# Side-chain changes in a minibinder against a Brevibacterium Aha1-like protein

A phenylalanine in a target loop stood out at this site, with four side chains of the starting binder gathered against it. The target was the Activator of Hsp90 ATPase homologue 1/2-like C-terminal domain-containing protein from Brevibacterium, and the binder was a helical design of 64 residues.

Target sequence: MTATISLGADIEHPVAAVWNAFADTGQRVRWGVPEGEEMVCDIDEFRPGGSIRARCGSPGALEFVSTGQYCALVTERHIVTTETLTRDDEILSTAIITWTLTATSTGTRVELVDQVVSFVGQGMIDGHRNGHDICLRQLGEFLNS

Starting binder sequence: MSFADIDTVREGIKNPKGREDMTEEERRKFVELLNKFAEERGKKGGITLEDIEEILKKAKEEVK

Folding the sequences together gives this model.
């Protein structure tokens, strides 16, 4: 099952500040996981071709493993990643996710496109969409704080 | 960059009708091919739904 998810948000912060929220692993784990979930980045090589590995789930029970790579990085402009999600050695989904930052007169427009293939039905696609929607709101809140 | 809503994921994967009919070997091959494609095409932009569908077909062919 394949879907394309497109979401965006206007963030009232300079593009450099928004970029740092993506580039700094310590910042990203604070906004980039829905409230009530936990993410621990074991590998985050933020450079073209760099590897990504994170454990995700409920606090104290990080049952999901996300692996991937940075396929493209253009400073303050865009990030392209792959993400393969597994649990108990079962591949649940794989995706290509593109983030685009555009400077605006009042801050930054943040847009994402998630091209996800679910091996486990619609709930995985809904989870991607809901998670992205929550995290876009949290990004704004994080930068305001 | 942003992570999925795990409550929605957990609830969704309990539904047996939603589970795809691909073997783990086919899934692994698809991931391999998609990652290679993304390395080559992601740098240039323009990964389409048709590209993804062709890679899925190729993965099934290669494990048969």
């Amino acid at each position: 099952m394949t879907a394309t998810i497109s979401l965006g948000a206007d963030i009232e912060h300079p593009v450099a500040a928004v970029w740092n929220a993506f580039a700094d692993t310590g910042q990203r784990v604070r906004w980039g996981v829905p409230e009530g979930e936990e993410m621990v980045c074991d590998i985050d090589e933020f450079r073209p071709g760099g590897s990504i590995r994170a454990r995700c789930g409920s606090p104290g029970a990080l049952e999901f493993v996300s692996t991937g790579q940075y396929c493209a990085l253009v400073t303050e402009r865009h990030i392209v990643t792959t993400e393969t999600l597994t649990r108990d050695d079962e591949i649940l989904s794989t995706a290509i996710i593109t983030w685009t930052l555009t400077a605006t007169s009042t801050g930054t427009r943040v847009e994402l496109v998630d091209q996800v293939v679910s091996f486990v039905g619609q709930g995985m696609i809904d989870g991607h969409r809901n998670g992205h929607d929550i995290c876009l709101r949290q990004l704004g809140e994080f930068l305001n704080s | 960059m942003s992570f999925a809503d795990i409550d929605t994921v957990r609830e969704g994967i309990k539904n047996p009708k939603g589970r795809e009919d691909m073997t783990e070997e086919e899934r692994r091959k698809f991931v391999e091919l998609l990652n290679k494609f993304a390395e080559e095409r992601g740098k240039k932009g323009g990964i389409t739904l048709e590209d993804i569908e062709e890679i899925l077909k190729k993965a099934k062919e290669e494990v048969k």

All structures and binding effects described here were predicted by computation, not observed in experiments. Each mutant was made from, and compared with, the best design so far, called the baseline.

## R27F

R27F, in binder helix 2, made predicted binding far weaker. The arginine had formed a salt bridge with target E90 and hydrogen bonds to the backbones of I91 and the loop phenylalanine, F119. Its aromatic replacement could supply neither interaction, which probably explained why the mutant could not be placed reliably.

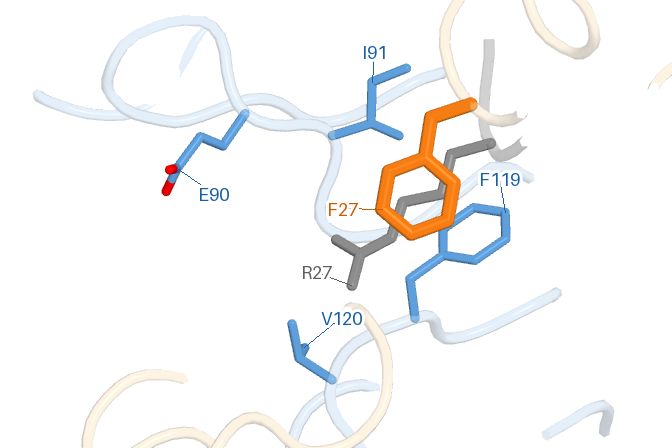
Binder R27F, with the old side chain in gray, the new one in orange, and target E90, I91, F119 and V120 in blue. Here and below, any dashes link polar atoms that lie close in one sampled model; the text counts only contacts that most of the models share.

## V31I and I47A

Predicted affinity fell with V31I in helix 2 and I47A in the following loop. Binder residue 31 kept target I91 and T94 but lost T84, while residue 47 kept its backbone hydrogen bond to target Q115 but lost I96. Either loss of packing could have been responsible.

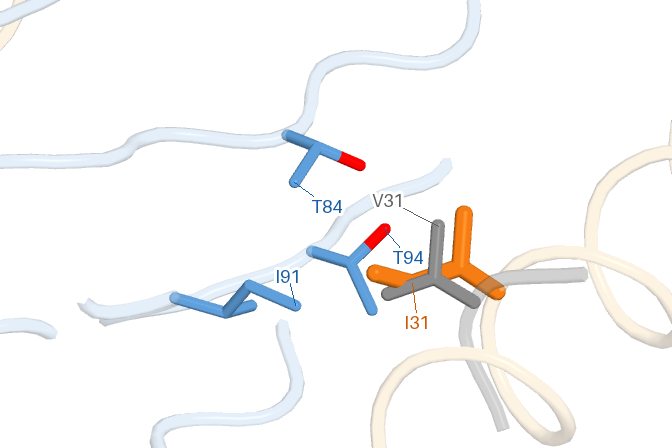
Binder V31I beside target T84, I91 and T94.

## L34I

L34I, in helix 2, strengthened predicted binding and became the baseline. Both side chains lay against target strand residues T94 and I96, but binder N35, F37 and A38 now reached target T82, I96 and C71, respectively. The different branching may have seated the helix better, although binder R27 lost its hydrogen bond to target F119.

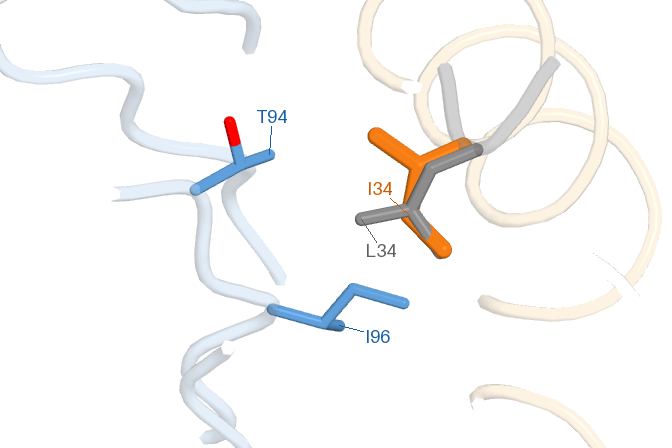
Binder L34I against target T94 and I96.

## D5L

Predicted affinity was essentially unchanged by D5L in the binder's N-terminal loop, and the baseline stood. Leucine removed a negative charge near target E37, kept the backbone hydrogen bond to G127 and reached P34 and I134. Losses elsewhere, including the hydrogen bond from binder T8 to target N130, may have offset these gains.

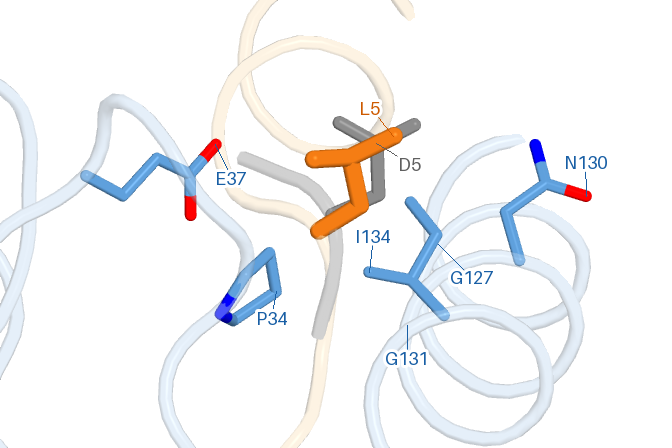
Binder D5L among target P34, E37, G127, N130 and I134.

## I6V and A38P

Together, I6V and A38P weakened predicted binding. In helix 1, valine preserved the contacts with target E37, G57 and F64, whereas proline in helix 2 gave up C71 and I96. Binder N35 and F37 also lost packing. Distortion of the helix by proline was plausible, but neither change was tested alone.

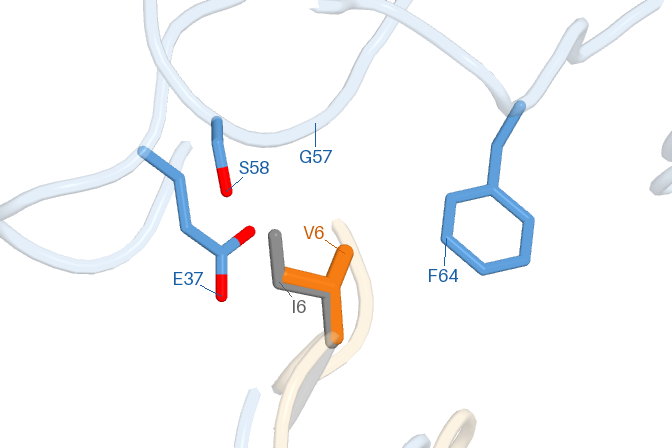
Binder I6V near target E37, G57, S58 and F64.

## R27F and F30A

With R27F and F30A, predicted affinity fell sharply, and no dependable bound arrangement emerged. The pair removed both the salt bridge to target E90 and the helix 2 ring that had rested on target T94, V117 and F119. Since R27F had been so damaging alone, the cost of F30A remained unknown.

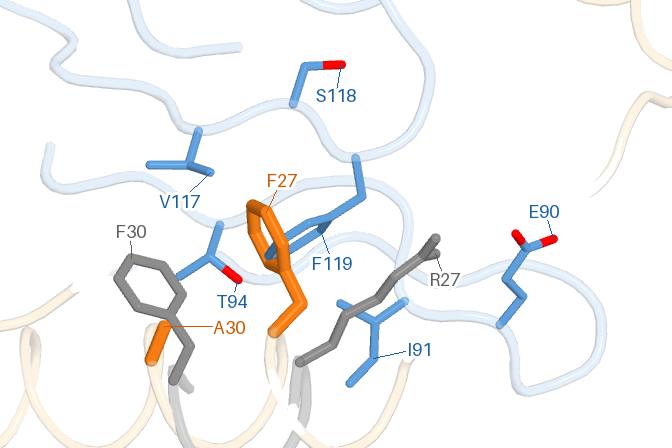
Binder R27F and F30A laid onto the earlier design's pose, near target E90, I91, T94, V117 and F119.

## V9I and I34L

Predicted binding was weaker for the mutant carrying V9I and I34L. In helix 1, the larger residue 9 added target G127 to its contacts with F64 and M124. The restored leucine touched target I96 but not T94, and binder F37 lost target I96. Undoing L34I may have sufficed to explain the decline.

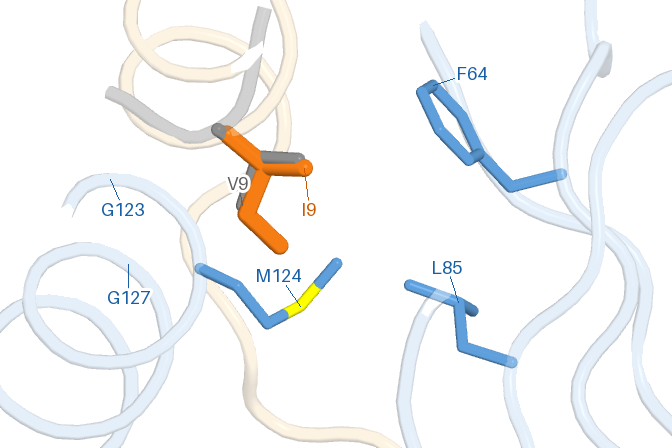
Binder V9I with target F64, L85, M124 and G127.

## R27F on the L34I background

R27F, now made alone on the L34I baseline, again caused a large fall in predicted affinity and left the binder's placement uncertain. Here the arginine had lacked its hydrogen bond to target F119, suggesting that its remaining interactions, notably with target E90 and the I91 backbone, mattered in their own right.

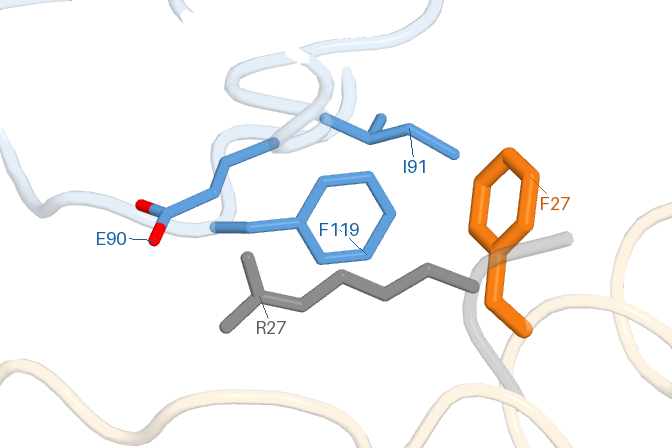
Binder R27F beside target E90, I91 and F119.

## G18N and A38M

Predicted affinity rose with G18N and A38M, and both were carried forward. In the loop after helix 1, asparagine met target V120 and G121, where glycine had made no consistent contact. Methionine kept target C71 and I96 and extended to T82, although binder I34 and N35 lost some packing. Either added side chain could have helped.

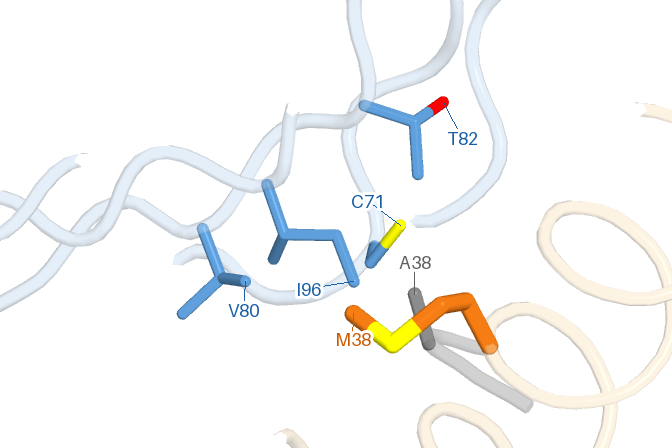
Binder A38M with target C71, V80, T82 and I96.

## M38A

The reversion M38A gave weaker predicted binding, so methionine stayed. Alanine touched only target I96, losing C71 and T82. Because binder N18 remained, this mutant isolated a contribution from M38, probably through its long, flexible, nonpolar side chain spanning the target strands.

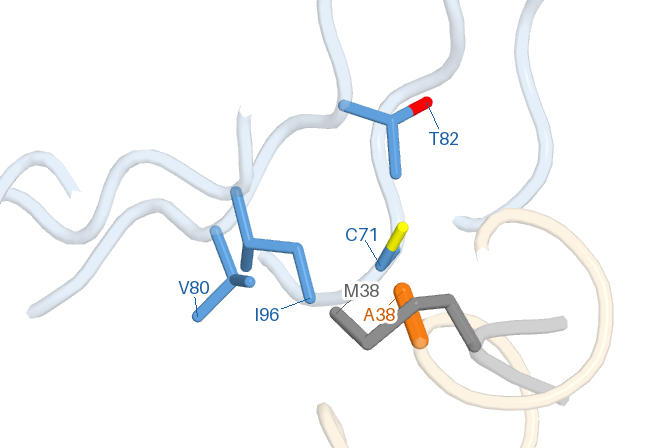
Binder M38A with target C71, V80, T82 and I96.

## D5S and G12I

Combining D5S with G12I lowered predicted affinity. Serine lost the backbone hydrogen bond to target G127 and only grazed its surroundings. Isoleucine in helix 1 settled against target V120 and G123, but binder T8 lost target D126 and G127. The added bulk may have displaced the helix, though the two effects could not be separated.

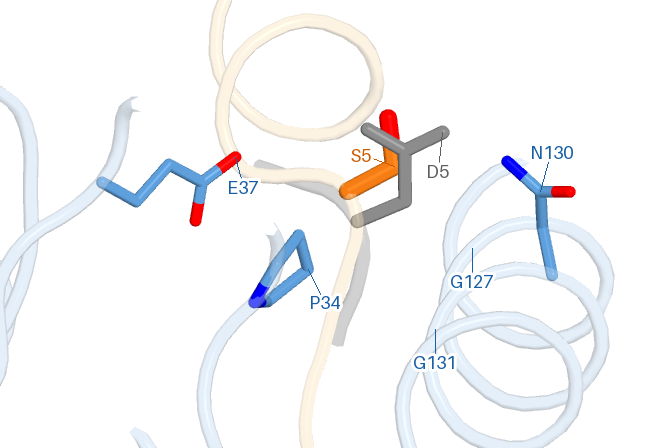
Binder D5S near target P34, E37, G127, N130 and G131.

## R10Y

R10Y, in helix 1, left predicted binding about the same and was not adopted. Arginine had made a salt bridge with target E63 and a hydrogen bond to S58. Tyrosine instead hydrogen-bonded to E63 and lay against target F64 and R87, apparently an even trade of charge pairing for aromatic packing.

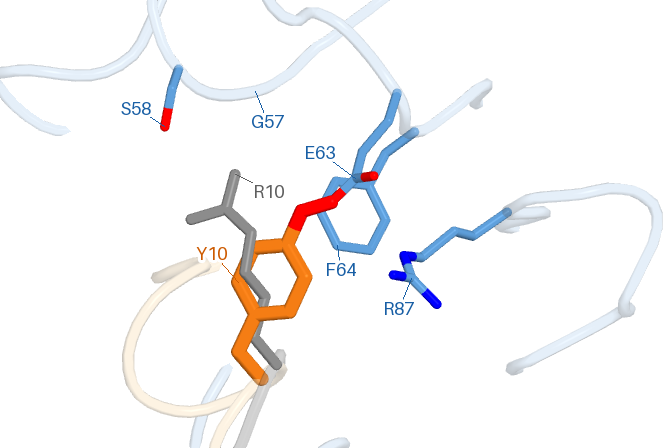
Binder R10Y among target S58, E63, F64 and R87.

## G42A

Predicted affinity held steady with G42A in helix 2, and the baseline was retained. Glycine and alanine both merely brushed target C71, so the extra methyl group seemed to add little. Binder N35 lost a hydrogen bond to target T82 without evident cost.

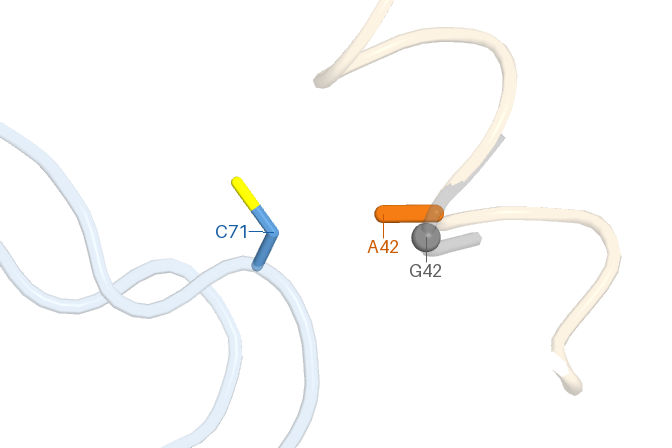
Binder G42A near target C71.

## N18K

N18K made no appreciable difference to predicted binding, and asparagine stayed. Lysine loosened the loop's contact with target V120 and G121, while binder N35 gained a hydrogen bond to target Q69. Either that bond compensated, or close packing at binder position 18 mattered little.

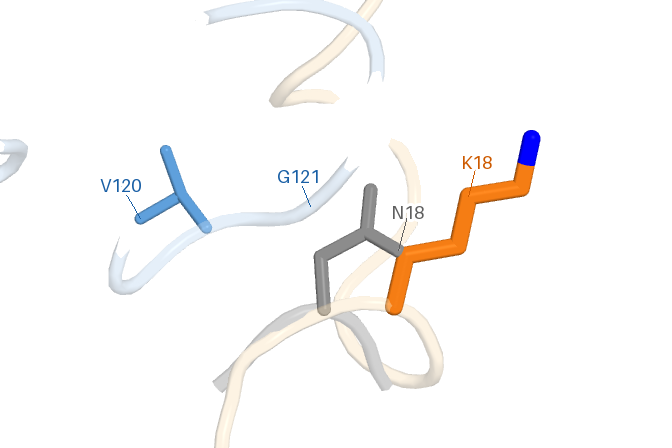
Binder N18K beside target V120 and G121.

## T8D and R10Y

Predicted binding was stronger with T8D and R10Y, and this helix 1 pair entered the baseline. Aspartate kept threonine's contacts with target D126 and G127 and added a hydrogen bond to N130. Tyrosine again replaced the salt bridge to target E63 with a hydrogen bond and met F64.

Because R10Y alone had been neutral, the gain appeared to require T8D, by itself or with the tyrosine. The contacts did not fully explain it: binder T8 had also bonded to target N130 in the R10Y mutant, and the new carboxylate sat near the like charge of target D126.

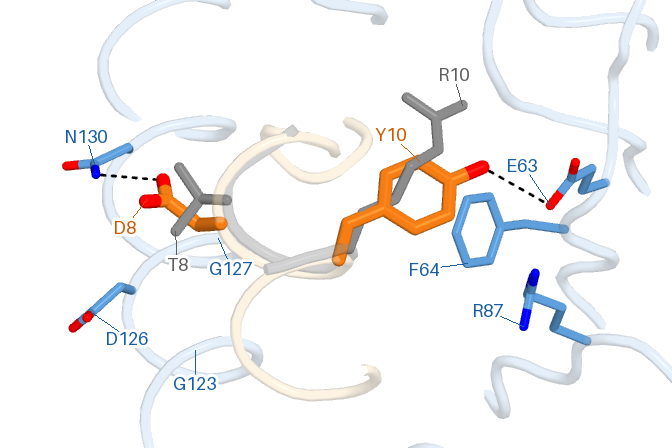
Binder T8D and R10Y with target E63, F64, D126, G127 and N130.

## S2Y and E24R

S2Y with E24R brought a fall in predicted affinity. Binder S2 had hydrogen-bonded to target H132 and nestled against G32, W99 and C135. Tyrosine lay instead against target V33, C56 and L85, while binder M1 lost target F22 and W99, and binder F3 lost its backbone bond to target G32. Residue 24, in helix 2, stayed peripheral. Rearrangement of the N-terminal loop was the likelier cause, though neither change was isolated.

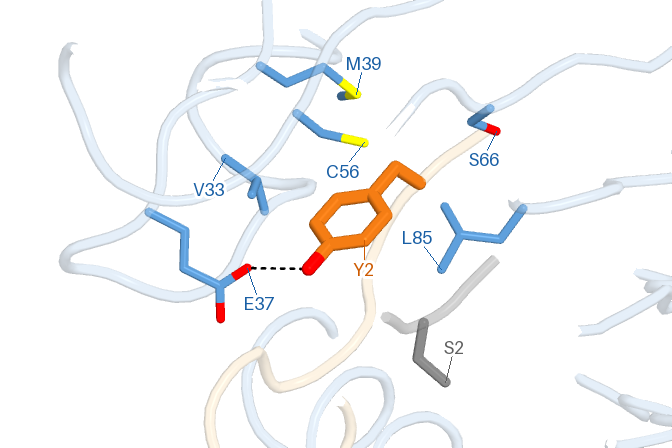
Binder S2Y, with the old binder laid onto the new pose, near target V33, E37, C56 and L85.

## The final design and the target's preferences

The best design carried T8D, R10Y, G18N, L34I and A38M. Its predicted binding was far stronger than that of the starting design, and its interface was modelled with confidence.

Final binder sequence: MSFADIDDVYEGIKNPKNREDMTEEERRKFVELINKFMEERGKKGGITLEDIEEILKKAKEEVK

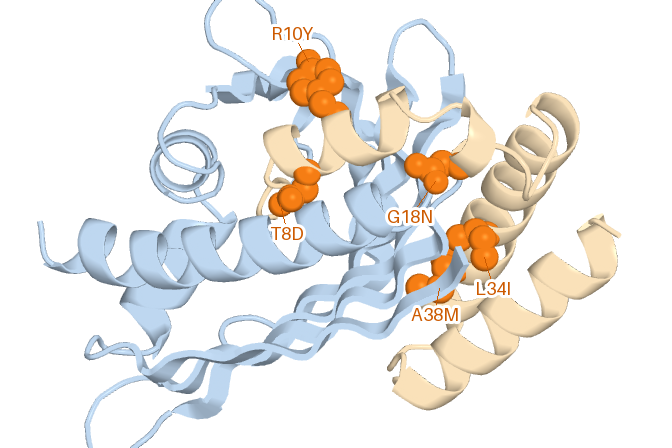
The whole final complex, with the target in pale blue, the binder in pale orange and the side chains that differ from the start as orange spheres.

The predictions most clearly favored keeping arginine at binder position 27, facing target E90 and the backbones of I91 and F119. Along the same helix, they favored nonpolar side chains against the target strands, specifically isoleucine at 34 and methionine at 38. Binder F30 and V31 completed this surface, though neither was changed alone.

Near the binder's N-terminus, the favored arrangement had a small polar residue at 2 beside target H132, with hydrophobic residues at 3, 6, 9 and 13 around target F64. It paired aspartate at 8, facing target N130, with tyrosine at 10, facing target E63. Binder positions 5, 18 and 42 tolerated leucine, lysine and alanine, respectively.

The predictions disfavored phenylalanine at 27 and shortening methionine to alanine at 38. With less certainty, because these changes came in pairs, they also argued against proline within helix 2 and bulky residues at binder positions 2 and 12.